# Shaping a minibinder against a DUF4351 domain-containing protein

A leucine projects from a helix of the target, a DUF4351 domain-containing protein, offering a hydrophobic foothold among charged neighbours.

Target sequence: MCKALEELEERGRQEGRLEGRLQGQIENKLKLIVKKIHKNKSFDQIVDELEEDADVVQPLYDFVLKHIDWGEDEMVQKYLENIE

Starting binder, 94 residues: MTKEEAKKKILEKLDKYKDKFPKEDVEKLKKALEKPDEPEGGLISAALDVYKGSKDKEIGKNLLIANAYFNQAVNEPDKAEEYLEKALEALEKI

Predicted complex (target, then binder):
Amino acid sequence: MCKALEELEERGRQEGRLEGRLQGQIENKLKLIVKKIHKNKSFDQIVDELEEDADVVQPLYDFVLKHIDWGEDEMVQKYLENIE
Amino acid sequence: MTKEEAKKKILEKLDKYKDKFPKEDVEKLKKALEKPDEPEGGLISAALDVYKGSKDKEIGKNLLIANAYFNQAVNEPDKAEEYLEKALEALEKI
Repeated sequence: MCKALEELEERGRQEGRLEGRLQGQIENKLKLIVKKIHKNKSFDQIVDELEEDADVVQPLYDFVLKHIDWGEDEMVQKYLENIE
Repeated sequence: MTKEEAKKKILEKLDKYKDKFPKEDVEKLKKALEKPDEPEGGLISAALDVYKGSKDKEIGKNLLIANAYFNQAVNEPDKAEEYLEKALEALEKI
């Protein structure tokens, strides 16, 4: 009984740490994409420089383009809110 | 839709709204669209300059989006129809 509660609590802590790492990775990629667009880089150049799969970059790139008029912090916050 | 049809529609919209943009930015983008398969993505640079100088940011933003997807279609033939459809969607908003 006490063991099951401890395991549930530890699972909750591990899930929180994983979520924070995922959000940090997304934040870093979004900020890099914004900077590269302002340096007049194409999608293909961004994919190459990020060393990521195009399928990983495409949704981030689309979001940045659609919201190019936002500040970086607002863009990151809104993107993270929209991924559920 | 083909790349040539999408380029023609971009040029039509650019001409329709040319008074919203600095003349030199419009000409730069038209020149980039003549050689859309050039390496280094000169098309994105030209479209971004049009957006930055635009008197109507919504028109400029949708032109930027359309040119960005057109550039992807030129560089990724296997997905070209998908990208061209996205470019058209942006053009239809203006």

That leucine is target L65. Each variant below is made from the template, the best design so far, and mutation positions always refer to the binder. All structures and changes in binding are computed, and none is confirmed by measurement.

## Helix 4 and the adjoining loop

The first variant combines A to W at position 68 with K to H at position 79. Binder A68 rests on target L65, while K79 grazes target D55. Is the binder predicted to bind better with these mutations?

Prediction: No, far worse. No reliable binding pose emerges. Tryptophan may be too bulky for the alanine's space, although the two mutations cannot be separated.

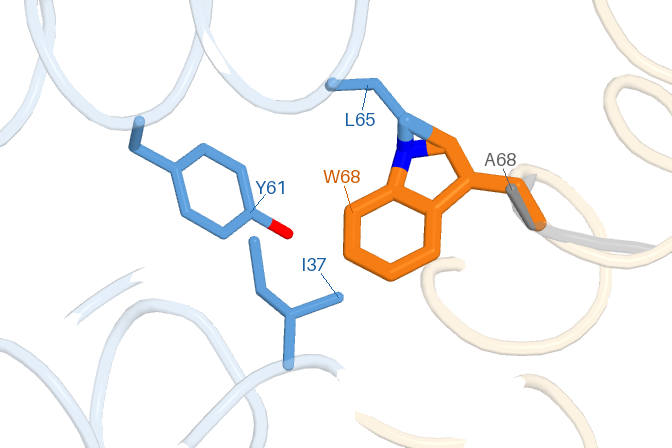
A to W at position 68 near target I37, Y61 and L65, with the old binder overlaid on the new pose (old side chain gray, new orange, target blue). These views use one predicted model apiece and draw its polar contacts as dashes; the description keeps to bonds found in a majority of the models.

Binder N75 only brushes target D44. After N to E at position 75, is the binder expected to attach better than before?

Prediction: Yes, it attaches far better, and this variant becomes the template. E75 lies against target D44 and hydrogen-bonds to its backbone and to target S42. Binder I44 also gains contact with target N40, and binder Y69 with target L65. The new hydrogen bonds probably outweigh repulsion between the two acidic side chains.

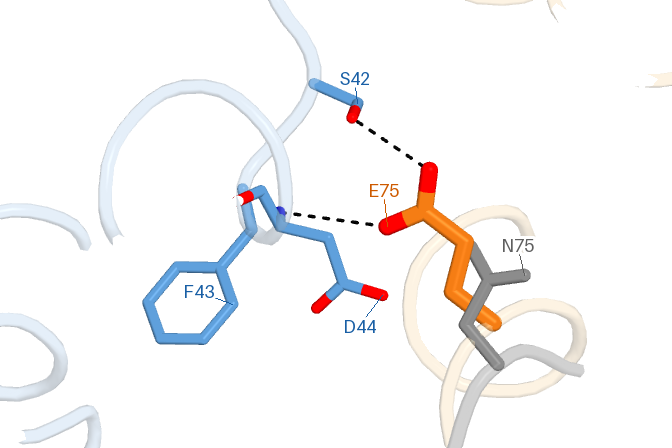
N to E at position 75, with target S42, F43 and D44.

Binder Q72 touches target F43 and Y61 and hydrogen-bonds to target Q58. Is Q to M at position 72 expected to enhance or reduce affinity?

Prediction: Expected to reduce it greatly. The binder's placement becomes uncertain, perhaps because methionine cannot replace the amide's hydrogen bond.

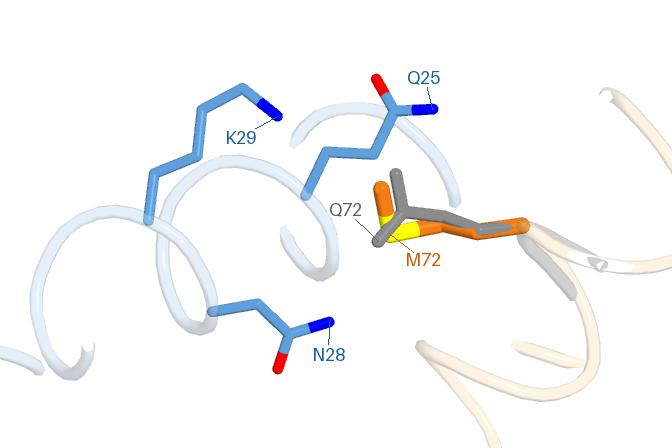
Q to M at position 72 near target Q25, N28 and K29, with the old binder overlaid on the new pose.

Binder Y69 hydrogen-bonds to target D62 and touches target L65, while binder K79 forms a salt bridge with target D55. Does predicted binding improve with Y to A at position 69 and K to R at position 79?

Prediction: No, it is far worse, with no dependable pose. Arginine keeps the charge, so losing the tyrosine is the likelier cause, though this is not isolated.

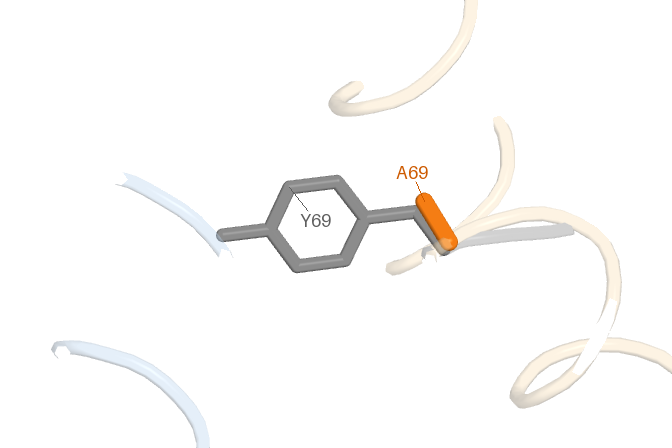
Y to A at position 69, with the old binder overlaid on the new pose.

## Around target L65 and I68

Binder Y51 leans on target I68. After Y to F at position 51, should the modelled binder attach better?

Prediction: No, it attaches less well. F51 still touches target I68 and also meets target D69. The tyrosine's hydroxyl may better suit this partly charged edge.

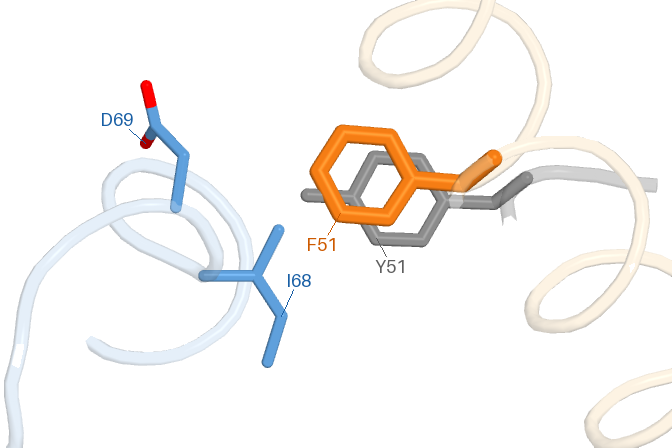
Y to F at position 51, with target I68 and D69.

Binder I65 sits against target L65. Is I to F at position 65 expected to enhance or reduce affinity?

Prediction: Expected to reduce it sharply. No convincing complex forms, suggesting that a rigid ring fits poorly where isoleucine sits.

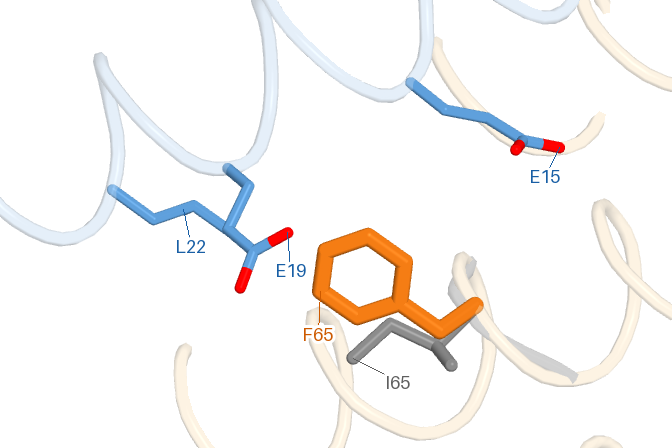
I to F at position 65 near target E15, E19 and L22, with the old binder overlaid on the new pose.

Binder K61 reaches three target residues, forming a salt bridge with D69, hydrogen-bonding to the K66 backbone and touching I68. Binder E76 lies near the like-charged target D44. Is binding predicted to improve with K to R at position 61 and E to V at position 76?

Prediction: No, it is far worse, and the pose is uncertain. Arginine's broad tip may fit poorly, or valine may disturb the binder's loop.

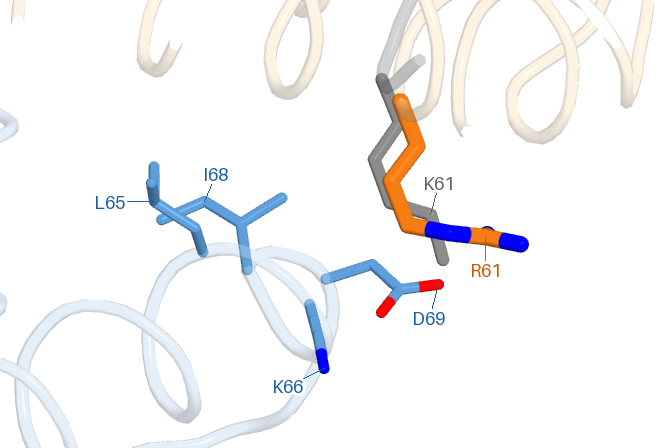
K to R at position 61, with target L65, K66, I68 and D69.

## Helix 5

Binder A90 has no lasting contact with the target. After A to V at position 90, is the binder expected to attach better?

Prediction: No, it attaches far less well, without a settled pose. Interface contacts do not explain this. Valine might crowd the binder's own fold.

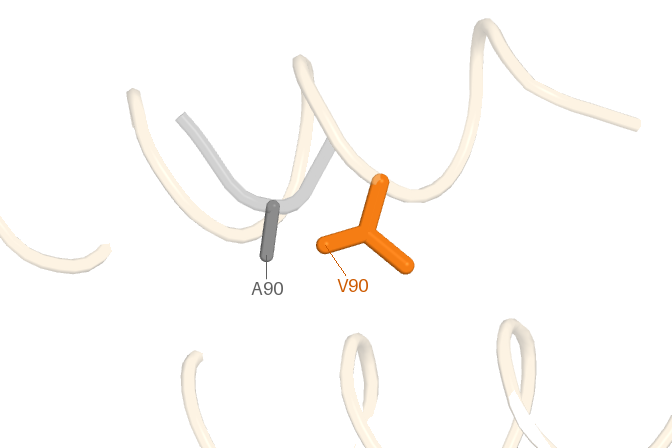
A to V at position 90.

## Around target N40 to D44

Binder I44 touches target N40 and S42, while binder Q72 contacts target F43, Q58 and Y61. Is I to F at position 44, together with Q to F at position 72, expected to enhance or reduce affinity?

Prediction: Expected to reduce it greatly. The binder cannot be placed reliably. Added bulk at either position, or loss of the glutamine's hydrogen bond, could be responsible.

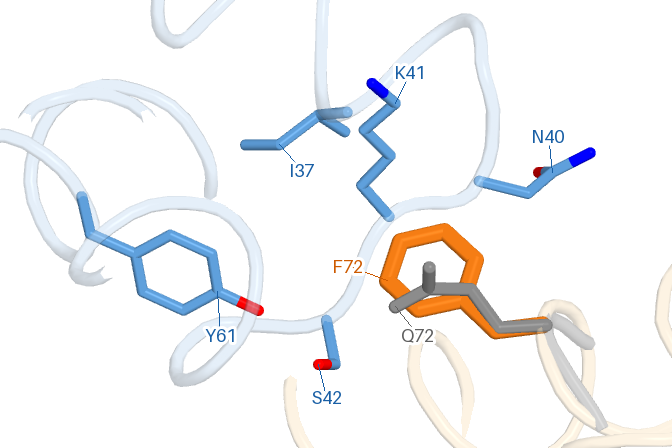
Q to F at position 72 near target I37, N40, K41, S42 and Y61, with the old binder overlaid on the new pose.

Binder Q72 hydrogen-bonds to target Q58, and binder E75 to target S42 and the D44 backbone. Does predicted binding improve with Q to R at position 72 and E to Q at position 75?

Prediction: No, it is far worse. The pose shifts, leaving R72 touching only target F43 and Q75 only target S42, and binder I44 loses target N40. The missing hydrogen bonds at both positions plausibly contribute.

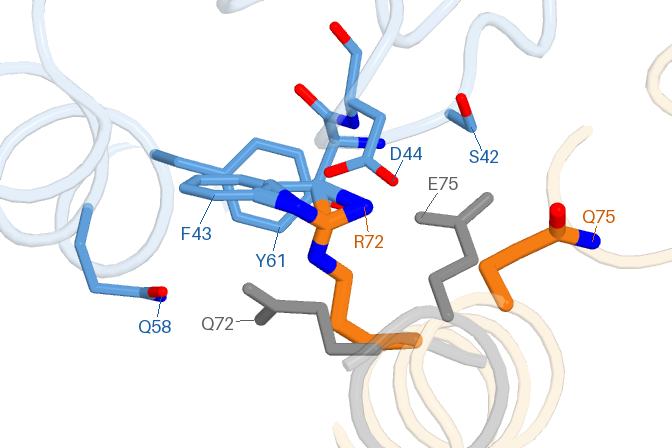
Q to R at position 72 and E to Q at position 75, with target S42, F43, D44, Q58 and Y61.

In the template, Q72 lies against target F43 and Y61 while bonding to target Q58. After Q to R at position 72 alone, should the modelled binder attach better?

Prediction: No, it attaches far less well, with no trustworthy pose. Arginine is therefore damaging by itself, which suggests that glutamine's size and neutral amide suit this spot.

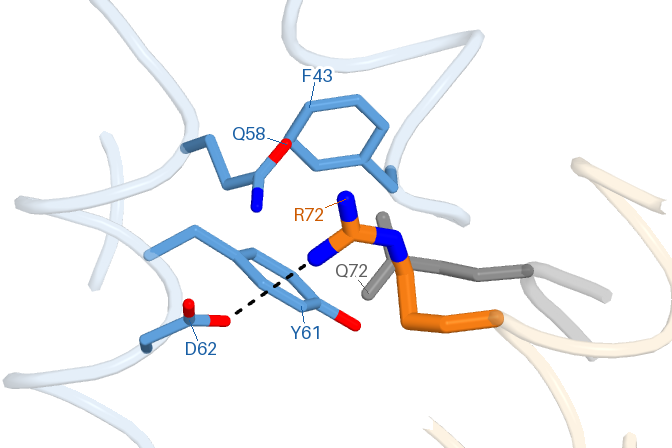
Q to R at position 72, with target F43, Q58, Y61 and D62.

Binder I44 rests on target N40 and S42. Is I to M at position 44 expected to enhance or reduce affinity?

Prediction: Expected to enhance it, and this variant becomes the template. M44 keeps both partners, while binder Q72 loses contact with target Y61. The contacts do not explain the gain, though flexible methionine may follow the target's loop more comfortably.

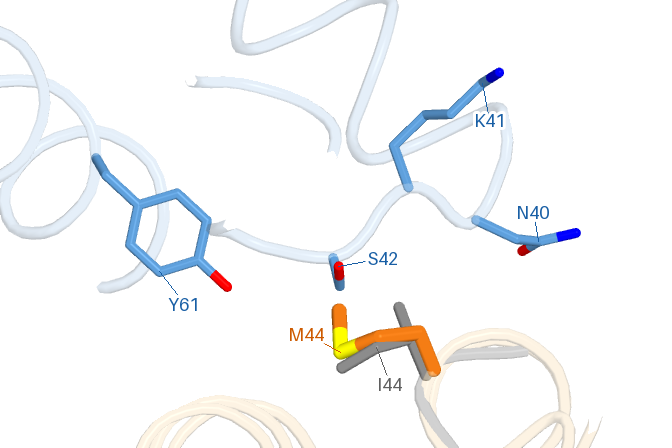
I to M at position 44, with target N40, K41, S42 and Y61.

## Along helix 4 and its neighbours

Binder L64 touches target I68, and binder E76 lies against target D44 despite their shared charge. Is binding predicted to improve with L to V at position 64 and E to H at position 76?

Prediction: No, it is far worse. H76 hydrogen-bonds to target D44, but V64 loses target I68 and only skims target L65. Binder M44 and Y83 stop packing against target S42 and Q58 respectively, and binder E75 loses its backbone hydrogen bond. Valine may be too short, although histidine could also unsettle its neighbours.

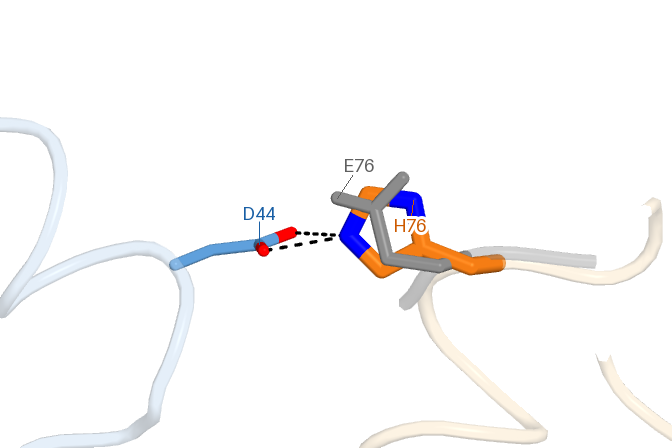
E to H at position 76, with target D44.

Binder L64 meets target I68, while binder Y83 touches and hydrogen-bonds to target Q58. After L to M at position 64 and Y to A at position 83, is the binder expected to attach better?

Prediction: Yes, it attaches better, and both mutations enter the template. M64 spans target L65 and I68, whereas A83 makes no lasting contact. Binder K61 regains its hydrogen bond to the target K66 backbone and binder Y69 reaches target Y61, though binder E75 loses its backbone bond. Methionine's reach may help, but neither mutation is tried alone.

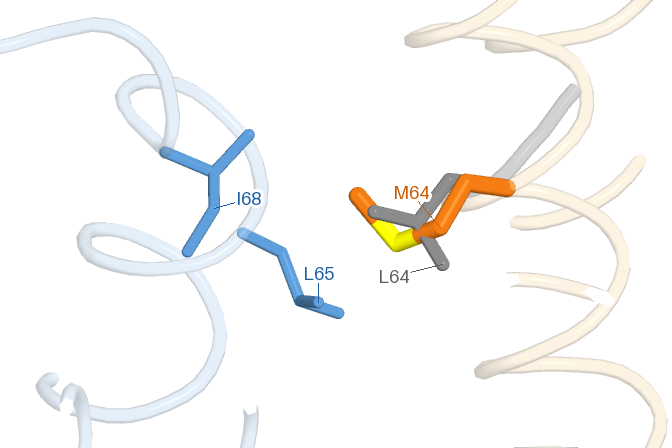
L to M at position 64, with target L65 and I68.

Binder K61 engages target K66, I68 and D69. Binder Y69 covers target Y61, D62 and L65, hydrogen-bonding to D62. Is K to L at position 61, with Y to W at position 69, expected to enhance or reduce affinity?

Prediction: Expected to reduce it greatly, leaving no credible pose. Leucine cannot make the lysine's polar bonds and tryptophan lacks the tyrosine's hydroxyl, so either could be the cause.

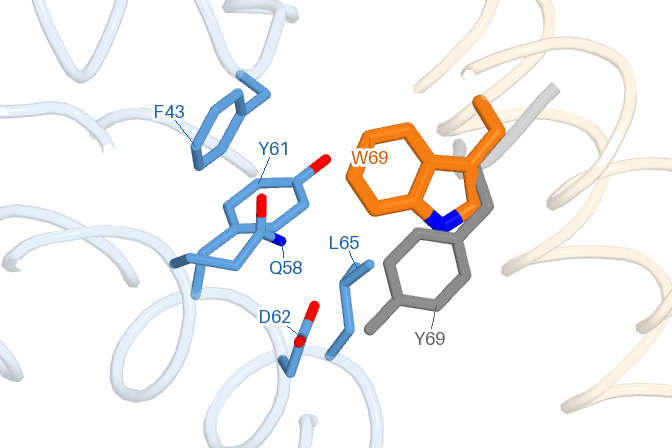
Y to W at position 69, with target F43, Q58, Y61, D62 and L65.

Binder M64 bridges target L65 and I68. Does predicted binding improve with M to I at position 64?

Prediction: No, it is worse. I64 keeps only target I68, and binder L48 trades target I37 and N40 for H38. A shorter, branched side chain seems unable to span both partners.

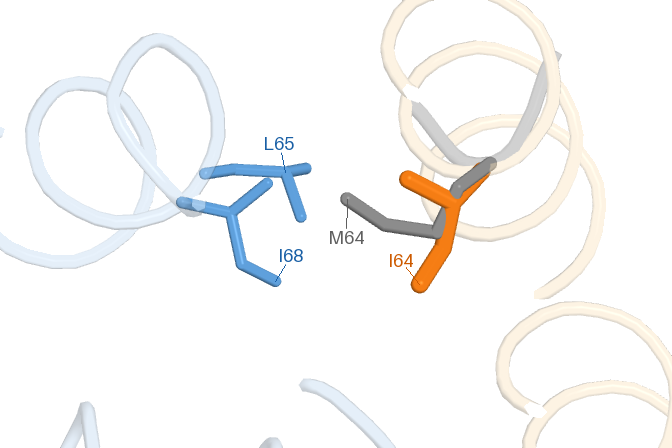
M to I at position 64, with target L65 and I68.

Binder E75 hydrogen-bonds to target S42 and sits against the acidic target D44. After E to V at position 75, should the modelled binder attach better?

Prediction: No, it attaches less well. V75 still touches target D44 but loses the hydrogen bond. Neither position 75 nor binder E76 now holds a like charge near that aspartate, yet this relief apparently does not repay the loss.

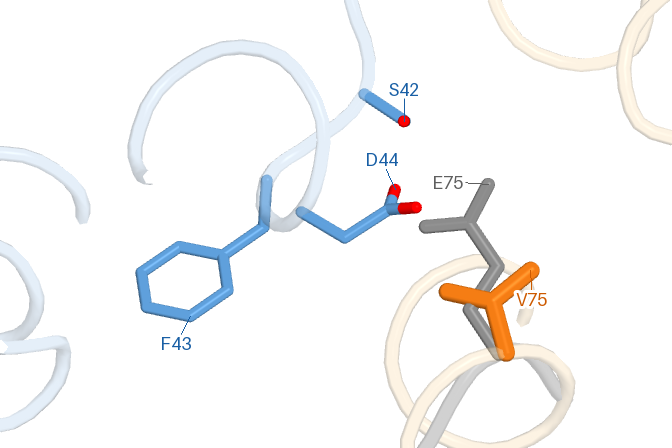
E to V at position 75, with target S42, F43 and D44.

## The whole interface

The best design carries I to M at position 44, L to M at position 64, N to E at position 75 and Y to A at position 83. It is predicted to bind far better than the start, with a confidently modelled interface.

Final sequence: MTKEEAKKKILEKLDKYKDKFPKEDVEKLKKALEKPDEPEGGLMSAALDVYKGSKDKEIGKNLMIANAYFNQAVEEPDKAEEALEKALEALEKI

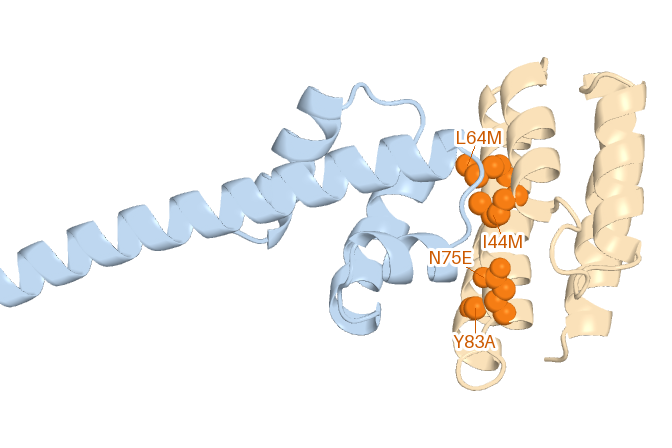
The final complex, with the target pale blue, the binder pale orange and side chains that differ from the start as orange spheres.

The predictions favor a closely fitted hydrophobic surface over target L65 and I68, built from binder Y51, M64, I65, A68 and Y69. Against the target's N40 loop, they favor flexible methionine at position 44, alongside binder S45 and L48.

Around these patches, they favor specific polar partners: binder lysines 61 and 86 for target D69 and D62 respectively, tyrosine 69 for target D62, glutamine 72 for target Q58, and glutamate 75 for target S42. The binder's tyrosine 83 is dispensable, at least alongside M64.

The predictions disfavor replacing binder Q72, and placing phenylalanine at 51 or 65, isoleucine at 64, or valine at 75 or 90. Enlarging binder A68, shortening position 64 to valine, or replacing binder K61 or Y69 also looks risky, although that evidence comes only from paired mutations.